Editing a minibinder against a ribosomal subunit interface protein

The surface covered by the binder was a patch of loops, strands and helices bearing arginines, tyrosines and small polar side chains. It belonged to a ribosomal subunit interface protein from candidate phyla bacteria. All structures and gains or losses in binding were computed, and none was checked by experiment.

Target sequence, possibly a single domain: MEKNITLKEVTITPTRRERIEKKIDKLEKFFDNIISVNVLLEKDNTRYIAEIRTHLGHKTITAKKQAYNLSAAIDNVYKKIKREISEYKTRIRKK

Starting binder, 89 residues: SETLEEKIAELIRMIRDEMRLAERGIRMGKRKGVPEEIIEKLKELHRQLKEILKEAKAAKTEEELHRAILKFQKVSTKLTLQVELVEAQ

A model of the two together, with the target as the first chain:
Amino acid sequence: MEKNITLKEVTITPTRRERIEKKIDKLEKFFDNIISVNVLLEKDNTRYIAEIRTHLGHKTITAKKQAYNLSAAIDNVYKKIKREISEYKTRIRKK
Amino acid sequence: SETLEEKIAELIRMIRDEMRLAERGIRMGKRKGVPEEIIEKLKELHRQLKEILKEAKAAKTEEELHRAILKFQKVSTKLTLQVELVEAQ
């Protein structure tokens, strides 16, 4: 699985980067066949924007969230992407 | 576009969530036996969040809201660092 974190107008500590990478690794533990995960962290005026794009072969799932602090934006987008992947995997297994 | 009232409500929700994070950090720190200085920093950041909550609830203008957001962001950054130190113990 390929992982990438892109920062735009945002800096993160080495500890925070490691925590984000561990969250990404957990997606691979929950779901099979994840080819790549790309995380974009951006600050726009008073809000942080966190985006996760996942490539699952023939399917790409993208989630985006914003918040007044970076931790909340990351936590919210991670919850959203995890839910969306889970719903997709459930849908294709029922066939 | 969001109204001033909607932005204030969002900030209030986020401040309350951050206060709960500080409370959890204090409990975890006590269980792990971290240095008391870390516990005291967490308690101080919690007090600062309570003061920012009052400012957010009293905000009447975009400028007052913006100042409260900036104060919240500074405290949230410090709180995240202290919680990471506790979790690393």

The binder's first and third helices met the target around its loop residues Tyr68 and Asn69, while the far end of the third helix reached target Arg19. Below, residues belong to the binder unless assigned to the target. Each variant was built on the best design so far, and its edits were kept only if it ranked better.

The first variant was p.Lys7Met/p.Glu84Trp/p.Glu87Gln. Lys7, in the first helix, grazed target Arg47 and Tyr68. In the third helix, Glu84 lay against target Arg19, and Glu87 had no lasting contact. The variant ranked far worse, and no reliable pose emerged. Removing negative charge near an arginine may have contributed.

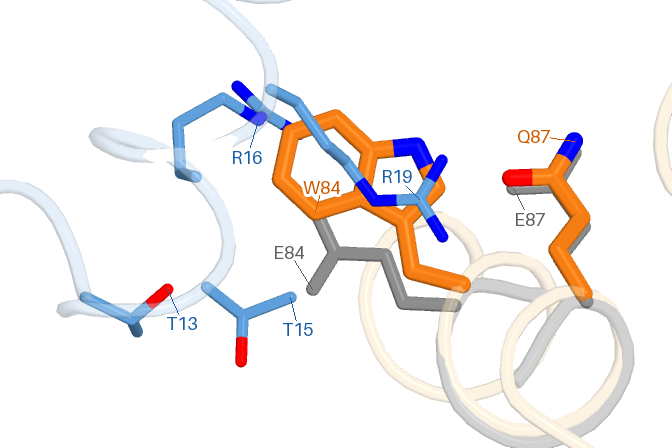
The edits p.Glu84Trp/p.Glu87Gln are overlaid on the earlier pose near target Thr15 and Arg19, with old side chains gray, new ones orange and target residues blue. Dashes in these pictures mark polar contacts in a single prediction; the discussion ignores those that don't recur across predictions.

In p.Met14Val/p.Met19Leu, both edits fell in the first helix. Met14 rested on target Ala67, Tyr68 and Asn69, whereas Met19 made no steady contact. Computed binding went up, and both edits were kept. Val14 touched only target Tyr68, and Leu19 stayed out of contact. A compact side chain at 14 may have let the helix settle more comfortably, though neither edit was tried alone.

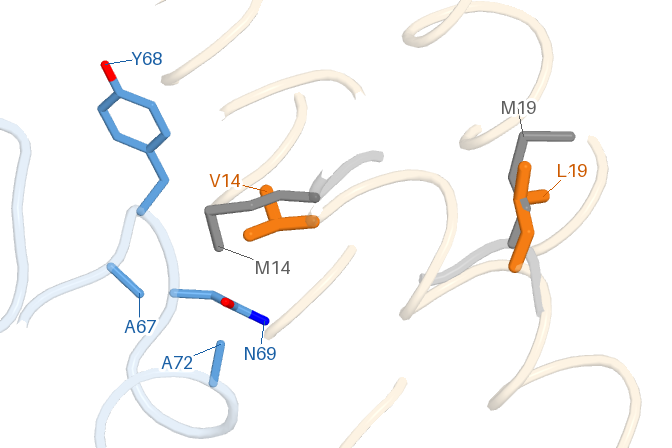
The edits p.Met14Val/p.Met19Leu appear with target Ala67, Tyr68 and Asn69.

Next came p.Phe72Tyr/p.Glu84Arg. Phe72, in the third helix, lay against target Tyr68 and Asn69. Glu84 now touched target Thr15 and formed a salt bridge with target Arg19. Computed binding fell sharply, leaving no dependable pose. Arg84 would face like charges, and the added hydroxyl at 72 might have lacked room or a partner.

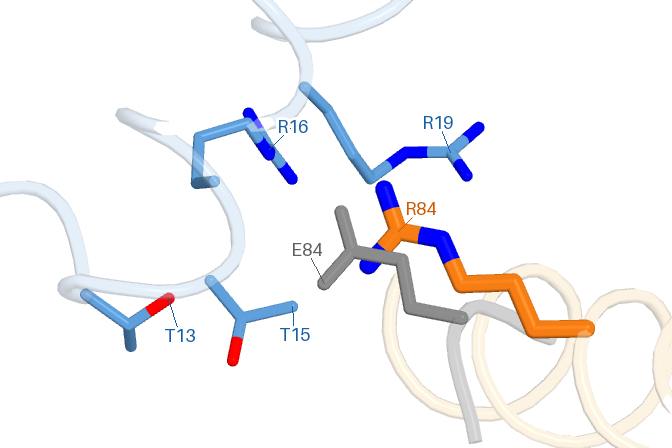
The edit p.Glu84Arg is shown near target Thr15, Arg16 and Arg19.

The variant p.Ile69Lys/p.Glu84Gln replaced Ile69, a third-helix neighbor of target Tyr68, along with the glutamate paired with target Arg19. It ranked far worse and could not be placed with confidence. Lysine probably suited the hydrophobic contact poorly, and glutamine could not supply the charge for a salt bridge.

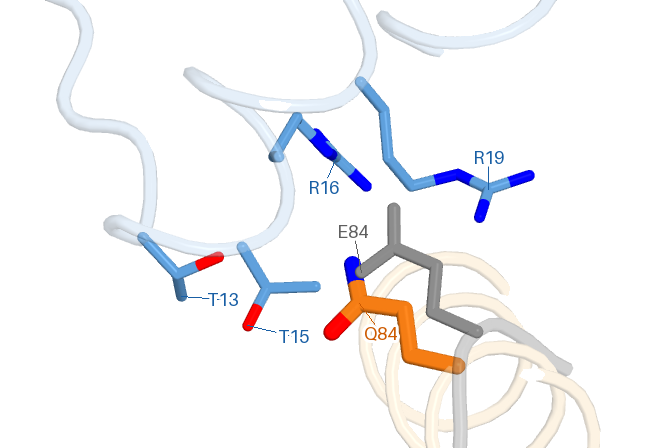
The edit p.Glu84Gln is overlaid on the earlier pose near target Thr15 and Arg19.

With p.Lys7Ala/p.Glu18Met/p.Glu84Asp, the lightly touching Lys7 and salt-bridged Glu84 changed alongside Glu18, which hydrogen-bonded from the first helix to target Asn69. Computed binding dropped a long way. Ala7 brushed target Tyr68, and Met18 only skimmed target Asn69 and Ser71. Asp84 formed salt bridges with target Arg16 and Arg19, so keeping that charge was not enough. The lost hydrogen bond or the shorter side chains may have been responsible.

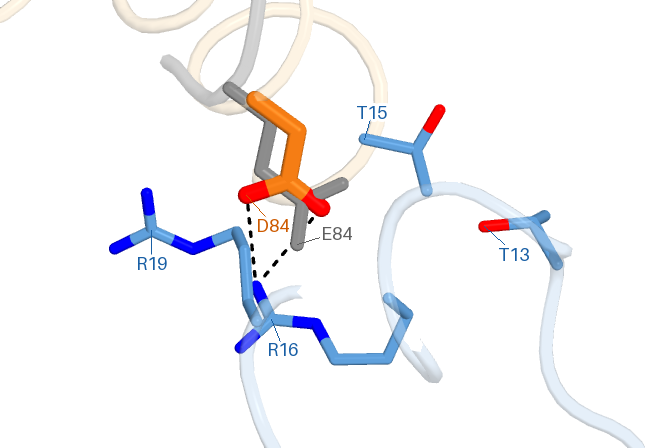
The edit p.Glu84Asp appears with target Thr15, Arg16 and Arg19.

The edits p.Lys7Leu/p.Phe72Trp/p.Glu84Arg altered the light contact with target Arg47, the ring against target Tyr68 and Asn69, and the salt bridge to target Arg19. This variant also ranked far worse, with no credible pose. Crowding by tryptophan and repulsion between arginines were both plausible causes.

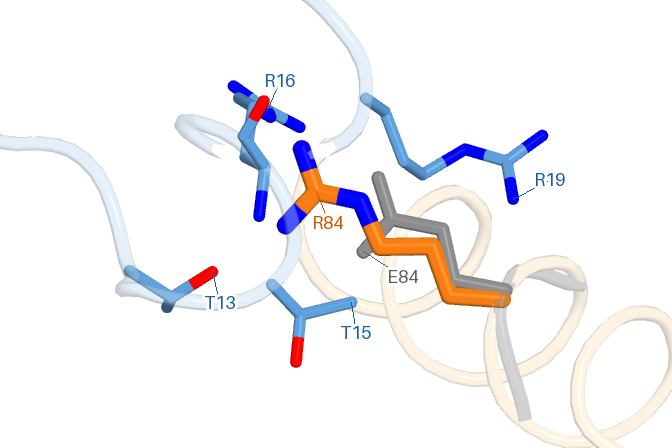
The edit p.Glu84Arg is overlaid on the earlier pose near target Arg16 and Arg19.

The variant p.Glu2Asn/p.Gln73Glu/p.Glu87Ala changed polar contacts across the site. Glu2, in the opening loop, paired with target Arg47, and Glu87 by now paired with target Arg19. Gln73, in the third helix, hydrogen-bonded to the backbone of target Thr46 and Tyr68. Computed binding went down steeply, and the pose became uncertain. Besides the loss of acidic partners for the arginines, a likely cost was that glutamate, unlike glutamine, cannot donate hydrogen bonds to backbone carbonyls.

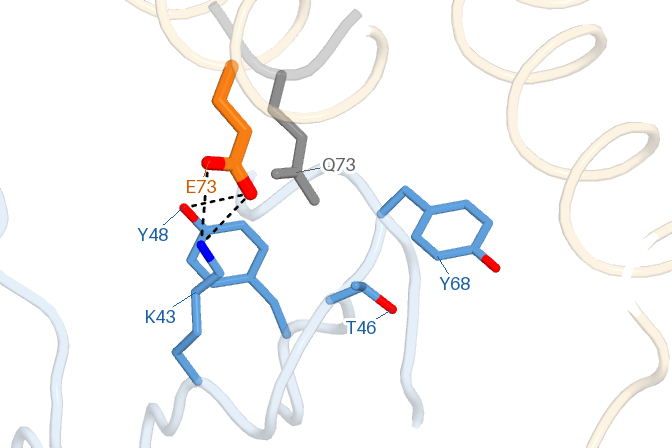
The edit p.Gln73Glu is shown with target Thr46, Tyr48 and Tyr68.

In the first helix, p.Lys7Phe/p.Glu10Asn/p.Leu11Phe replaced residues bordering target Tyr68. Lys7 grazed it, Glu10 and Leu11 pressed against it, and Glu10 also formed a salt bridge with target Arg47. The variant ranked far worse and yielded no trustworthy pose. The added rings may have crowded the tyrosine, and asparagine may have been too short to reach the arginine.

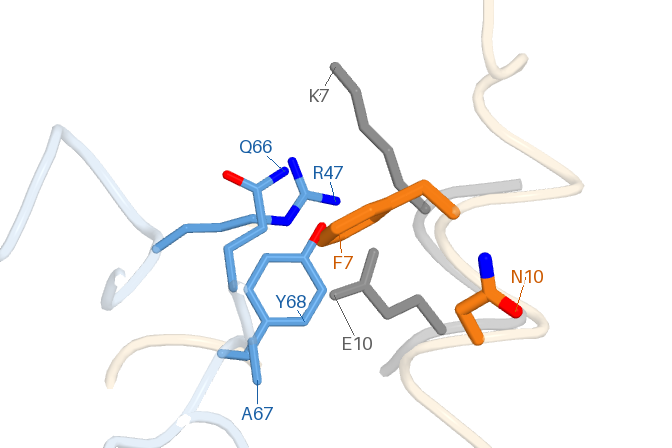
The edits p.Lys7Phe/p.Glu10Asn are overlaid on the earlier pose near target Arg47 and Tyr68.

Then p.Ile69Leu/p.Gln73Asp revisited the isoleucine on target Tyr68 and the glutamine bonded to the target's backbone. Computed binding went down. Leu69 touched target Thr46 and Tyr68, while Asp73 formed a salt bridge with target Lys43 and a hydrogen bond to target Tyr48. Glu84 shifted its contacts toward target Thr13. The new bonds apparently did not make up for losing the backbone bonds and the one between Ser76 and target Asn69.

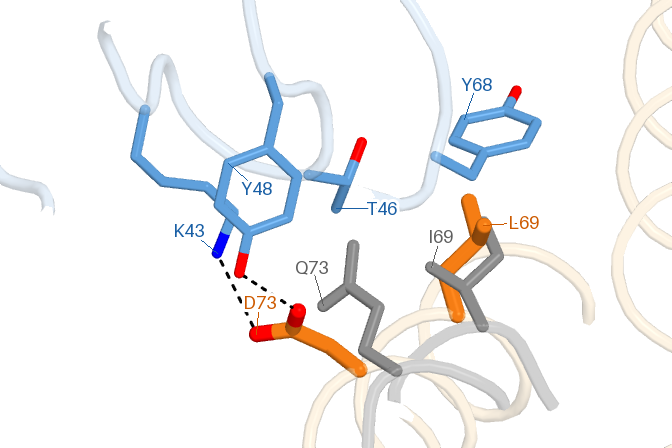
The edits p.Ile69Leu/p.Gln73Asp appear with target Lys43, Thr46, Tyr48 and Tyr68.

In p.Lys7Glu/p.Leu81Ile/p.Glu87Asp, Lys7 and Leu81 had only glancing contacts, the latter with target Thr13, while Glu87 lay along target Arg19 and paired with its charge. The result ranked far worse. Glu7 remained peripheral, Ile81 lost contact, and Asp87 kept the salt bridge. However, neither Asp87 nor Glu84 packed against target Arg19 any longer. These modest differences did not fully explain so large a drop.

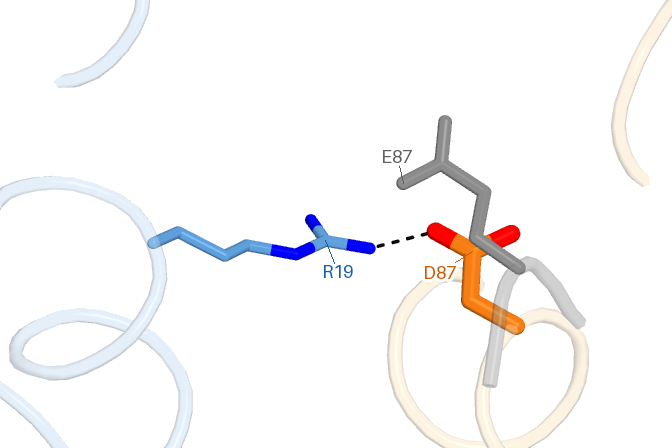
The edit p.Glu87Asp is shown beside target Arg19.

The next variant was p.Asp17Ser/p.His66Lys/p.Gln89His. His66, in the third helix, just reached target Thr46, while Asp17 in the first helix and Gln89 at the chain's end had no steady contacts. It ranked better and became the best design so far. Lys66 settled against target Thr46, and Ser17 and His89 stayed clear. Glu84 traded its packing on target Arg19 for a hydrogen bond to target Thr13. Lysine's long, flexible chain may have helped, but its share was not isolated.

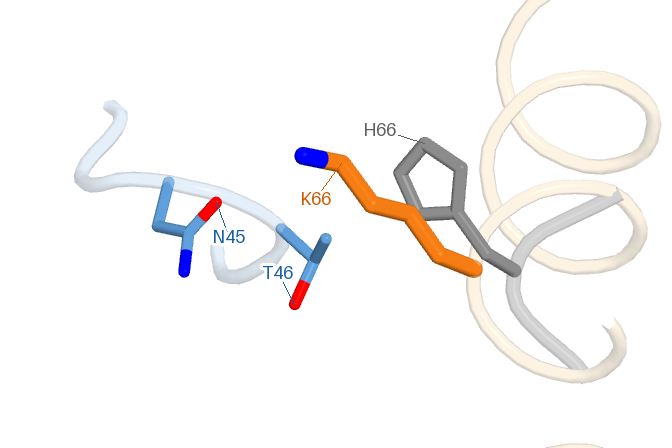
The edit p.His66Lys appears with target Asn45 and Thr46.

The pair p.Glu10Tyr/p.Glu84Trp put aromatic rings in place of Glu10, which met target Arg47 and Tyr68, and Glu84, which met target Thr13 and Thr15. Computed binding fell heavily. The binder shifted, with Tyr10 keeping the same neighbors and bonding to the backbone of target Gln66, and Trp84 lying against target Arg19, Lys23 and Ser71. Lys66 and Ile69 left target Thr46, and Phe72 left target Asn69. The bulky rings seemed to gain contacts at the expense of the central fit.

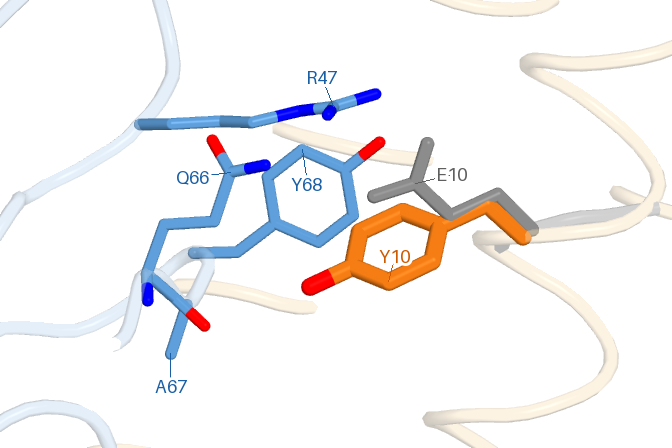
The edit p.Glu10Tyr is shown near target Arg47, Gln66 and Tyr68, with the old binder overlaid on the new pose.

In p.Glu18Phe/p.Lys66Arg/p.Phe72Met, the outgoing residues were Glu18, bonded to target Asn69, Lys66, resting on target Thr46, and Phe72, covering target Tyr68 and Asn69. The variant ranked worse. Arg66 preserved its contact, and Leu70 joined it there, but Met72 only brushed target Tyr68. Phe18 touched target Asn69 without a hydrogen bond, and Ser76 lost its bond to that residue too. Weaker engagement of this target loop was the likely cost.

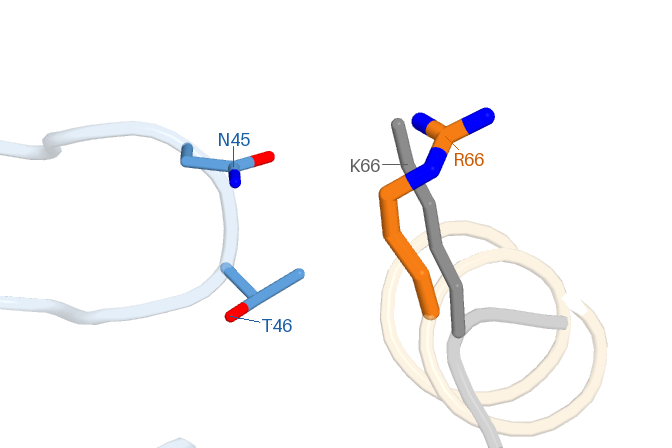
The edit p.Lys66Arg appears with target Asn45 and Thr46.

The variant p.Glu10Gln/p.Leu42Ile/p.Thr77Ile changed the glutamate that paired with target Arg47 and lay on target Tyr68. Neither Leu42, in the second helix, nor Thr77, in the third, had a steady contact. Computed binding rose, and all three edits were carried forward. Gln10 stayed on target Tyr68 and hydrogen-bonded to target Arg47, suggesting that reach and polarity mattered more here than charge. Ile77 grazed target Tyr48, and Ile42 made no contact. The source of the gain remained unclear.

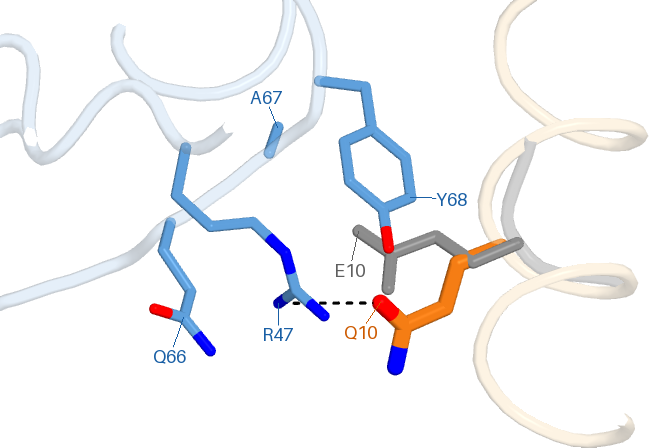
The edit p.Glu10Gln is shown with target Arg47 and Tyr68.

For p.Glu18Arg/p.Ile69Pro/p.Glu87Thr, Glu18 by now barely reached target Asn69, Ile69 sat against target Thr46 and Tyr68, and Glu87 paired with target Arg19. The variant ranked far worse, without a convincing pose. Proline lacks the backbone hydrogen that helices rely on and may have distorted the third helix, while threonine could not maintain the salt bridge.

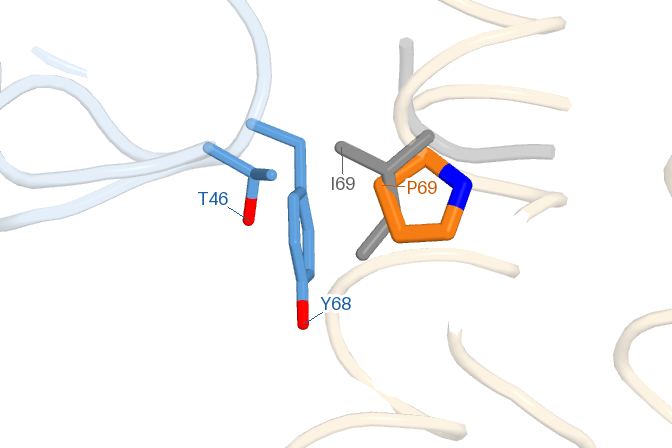
The edit p.Ile69Pro appears with target Thr46 and Tyr68.

The edits p.Lys7Trp/p.Gln10Val/p.Phe72Met all adjoined target Tyr68, which Lys7 grazed and Gln10 and Phe72 leaned on. Gln10 also bonded to target Arg47, and Phe72 touched target Asn69. Computed binding went down sharply. Trp7 remained marginal, and Val10 and Met72 touched only target Tyr68. Although Val14 and Glu18 gained contacts with target Asn69, Ser76 lost its bond there, and Glu2 lost its salt bridge. Leaving target Arg47 without these polar partners probably contributed.

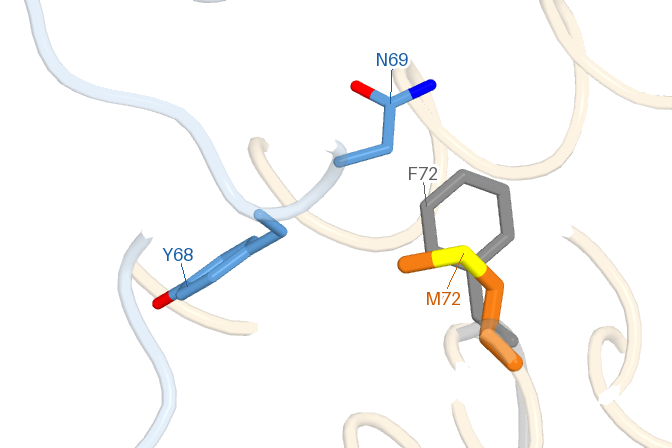
The edit p.Phe72Met is shown with target Tyr68 and Asn69.

With p.Lys7Glu/p.Glu84Lys/p.Glu87Tyr, the peripheral Lys7 changed together with Glu84, on target Thr15, and Glu87, paired with target Arg19. The ranking was far worse, and no pose was reliable. Turning an acidic helix end positive beside target arginines plausibly disfavored docking.

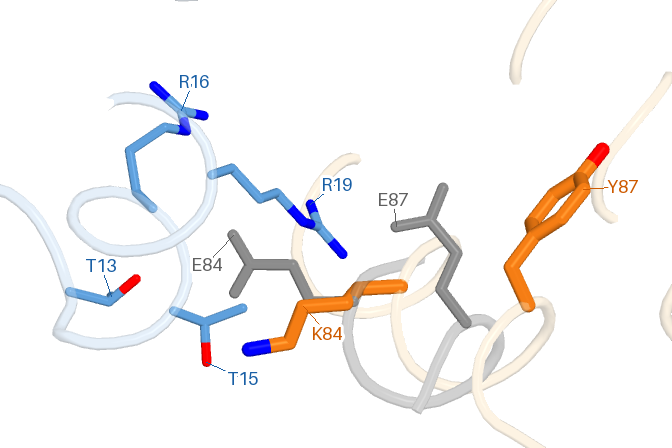
The edits p.Glu84Lys/p.Glu87Tyr appear with target Thr15, Arg16 and Arg19.

The variant p.Glu2Ile/p.Glu84Leu made hydrophobic replacements for Glu2, paired with target Arg47, and Glu84, resting on target Thr15. Computed binding declined. Ile2 scarcely reached target Arg47, while Leu84 lay against target Thr15 and Arg19. The extra packing apparently did not compensate for the missing charges.

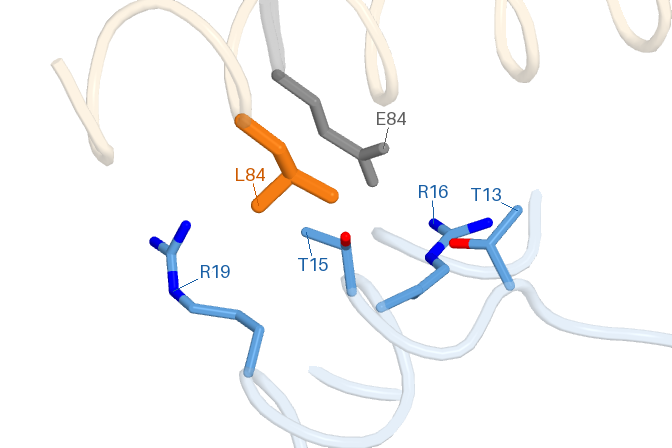
The edit p.Glu84Leu is shown with target Thr15 and Arg19.

The best design overall combined p.Met14Val/p.Met19Leu, p.Asp17Ser/p.His66Lys/p.Gln89His and p.Glu10Gln/p.Leu42Ile/p.Thr77Ile. It ranked far better than the start, and its interface was predicted with confidence.

Final binder: SETLEEKIAQLIRVIRSELRLAERGIRMGKRKGVPEEIIEKIKELHRQLKEILKEAKAAKTEEELKRAILKFQKVSIKLTLQVELVEAH

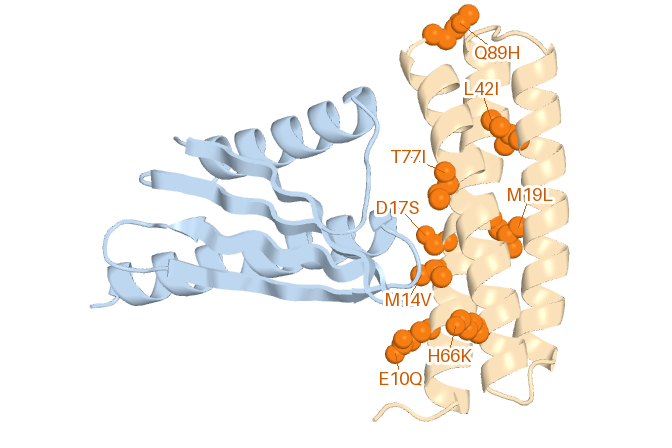
The whole final complex shows the target in pale blue and the binder in pale orange, with side chains that differ from the start as orange spheres.

Because edits always came in groups, the lessons for single positions remained inferences. At the center, the predictions favored hydrophobic Leu11, Ile69 and Phe72 around target Tyr68, with Lys66 and Ile69 against target Thr46. They also favored a hydrogen-bond donor, Gln73, for the target's backbone, and the small hydroxyl of Ser76 for target Asn69. On the flanks, they favored Glu2 and a long polar residue such as Gln10 for target Arg47, and full-length glutamates at 84 and 87 for target Thr15 and Arg19.

The predictions argued against positive charge at 84, added bulk at 10, 72 or 84, lysine or proline at 69, and acids at 73. Every variant that replaced Lys7 or Glu18 also ranked lower, though always with other edits present. Overall, they favored preserving the central fit and the acidic flanks, with modest changes around them.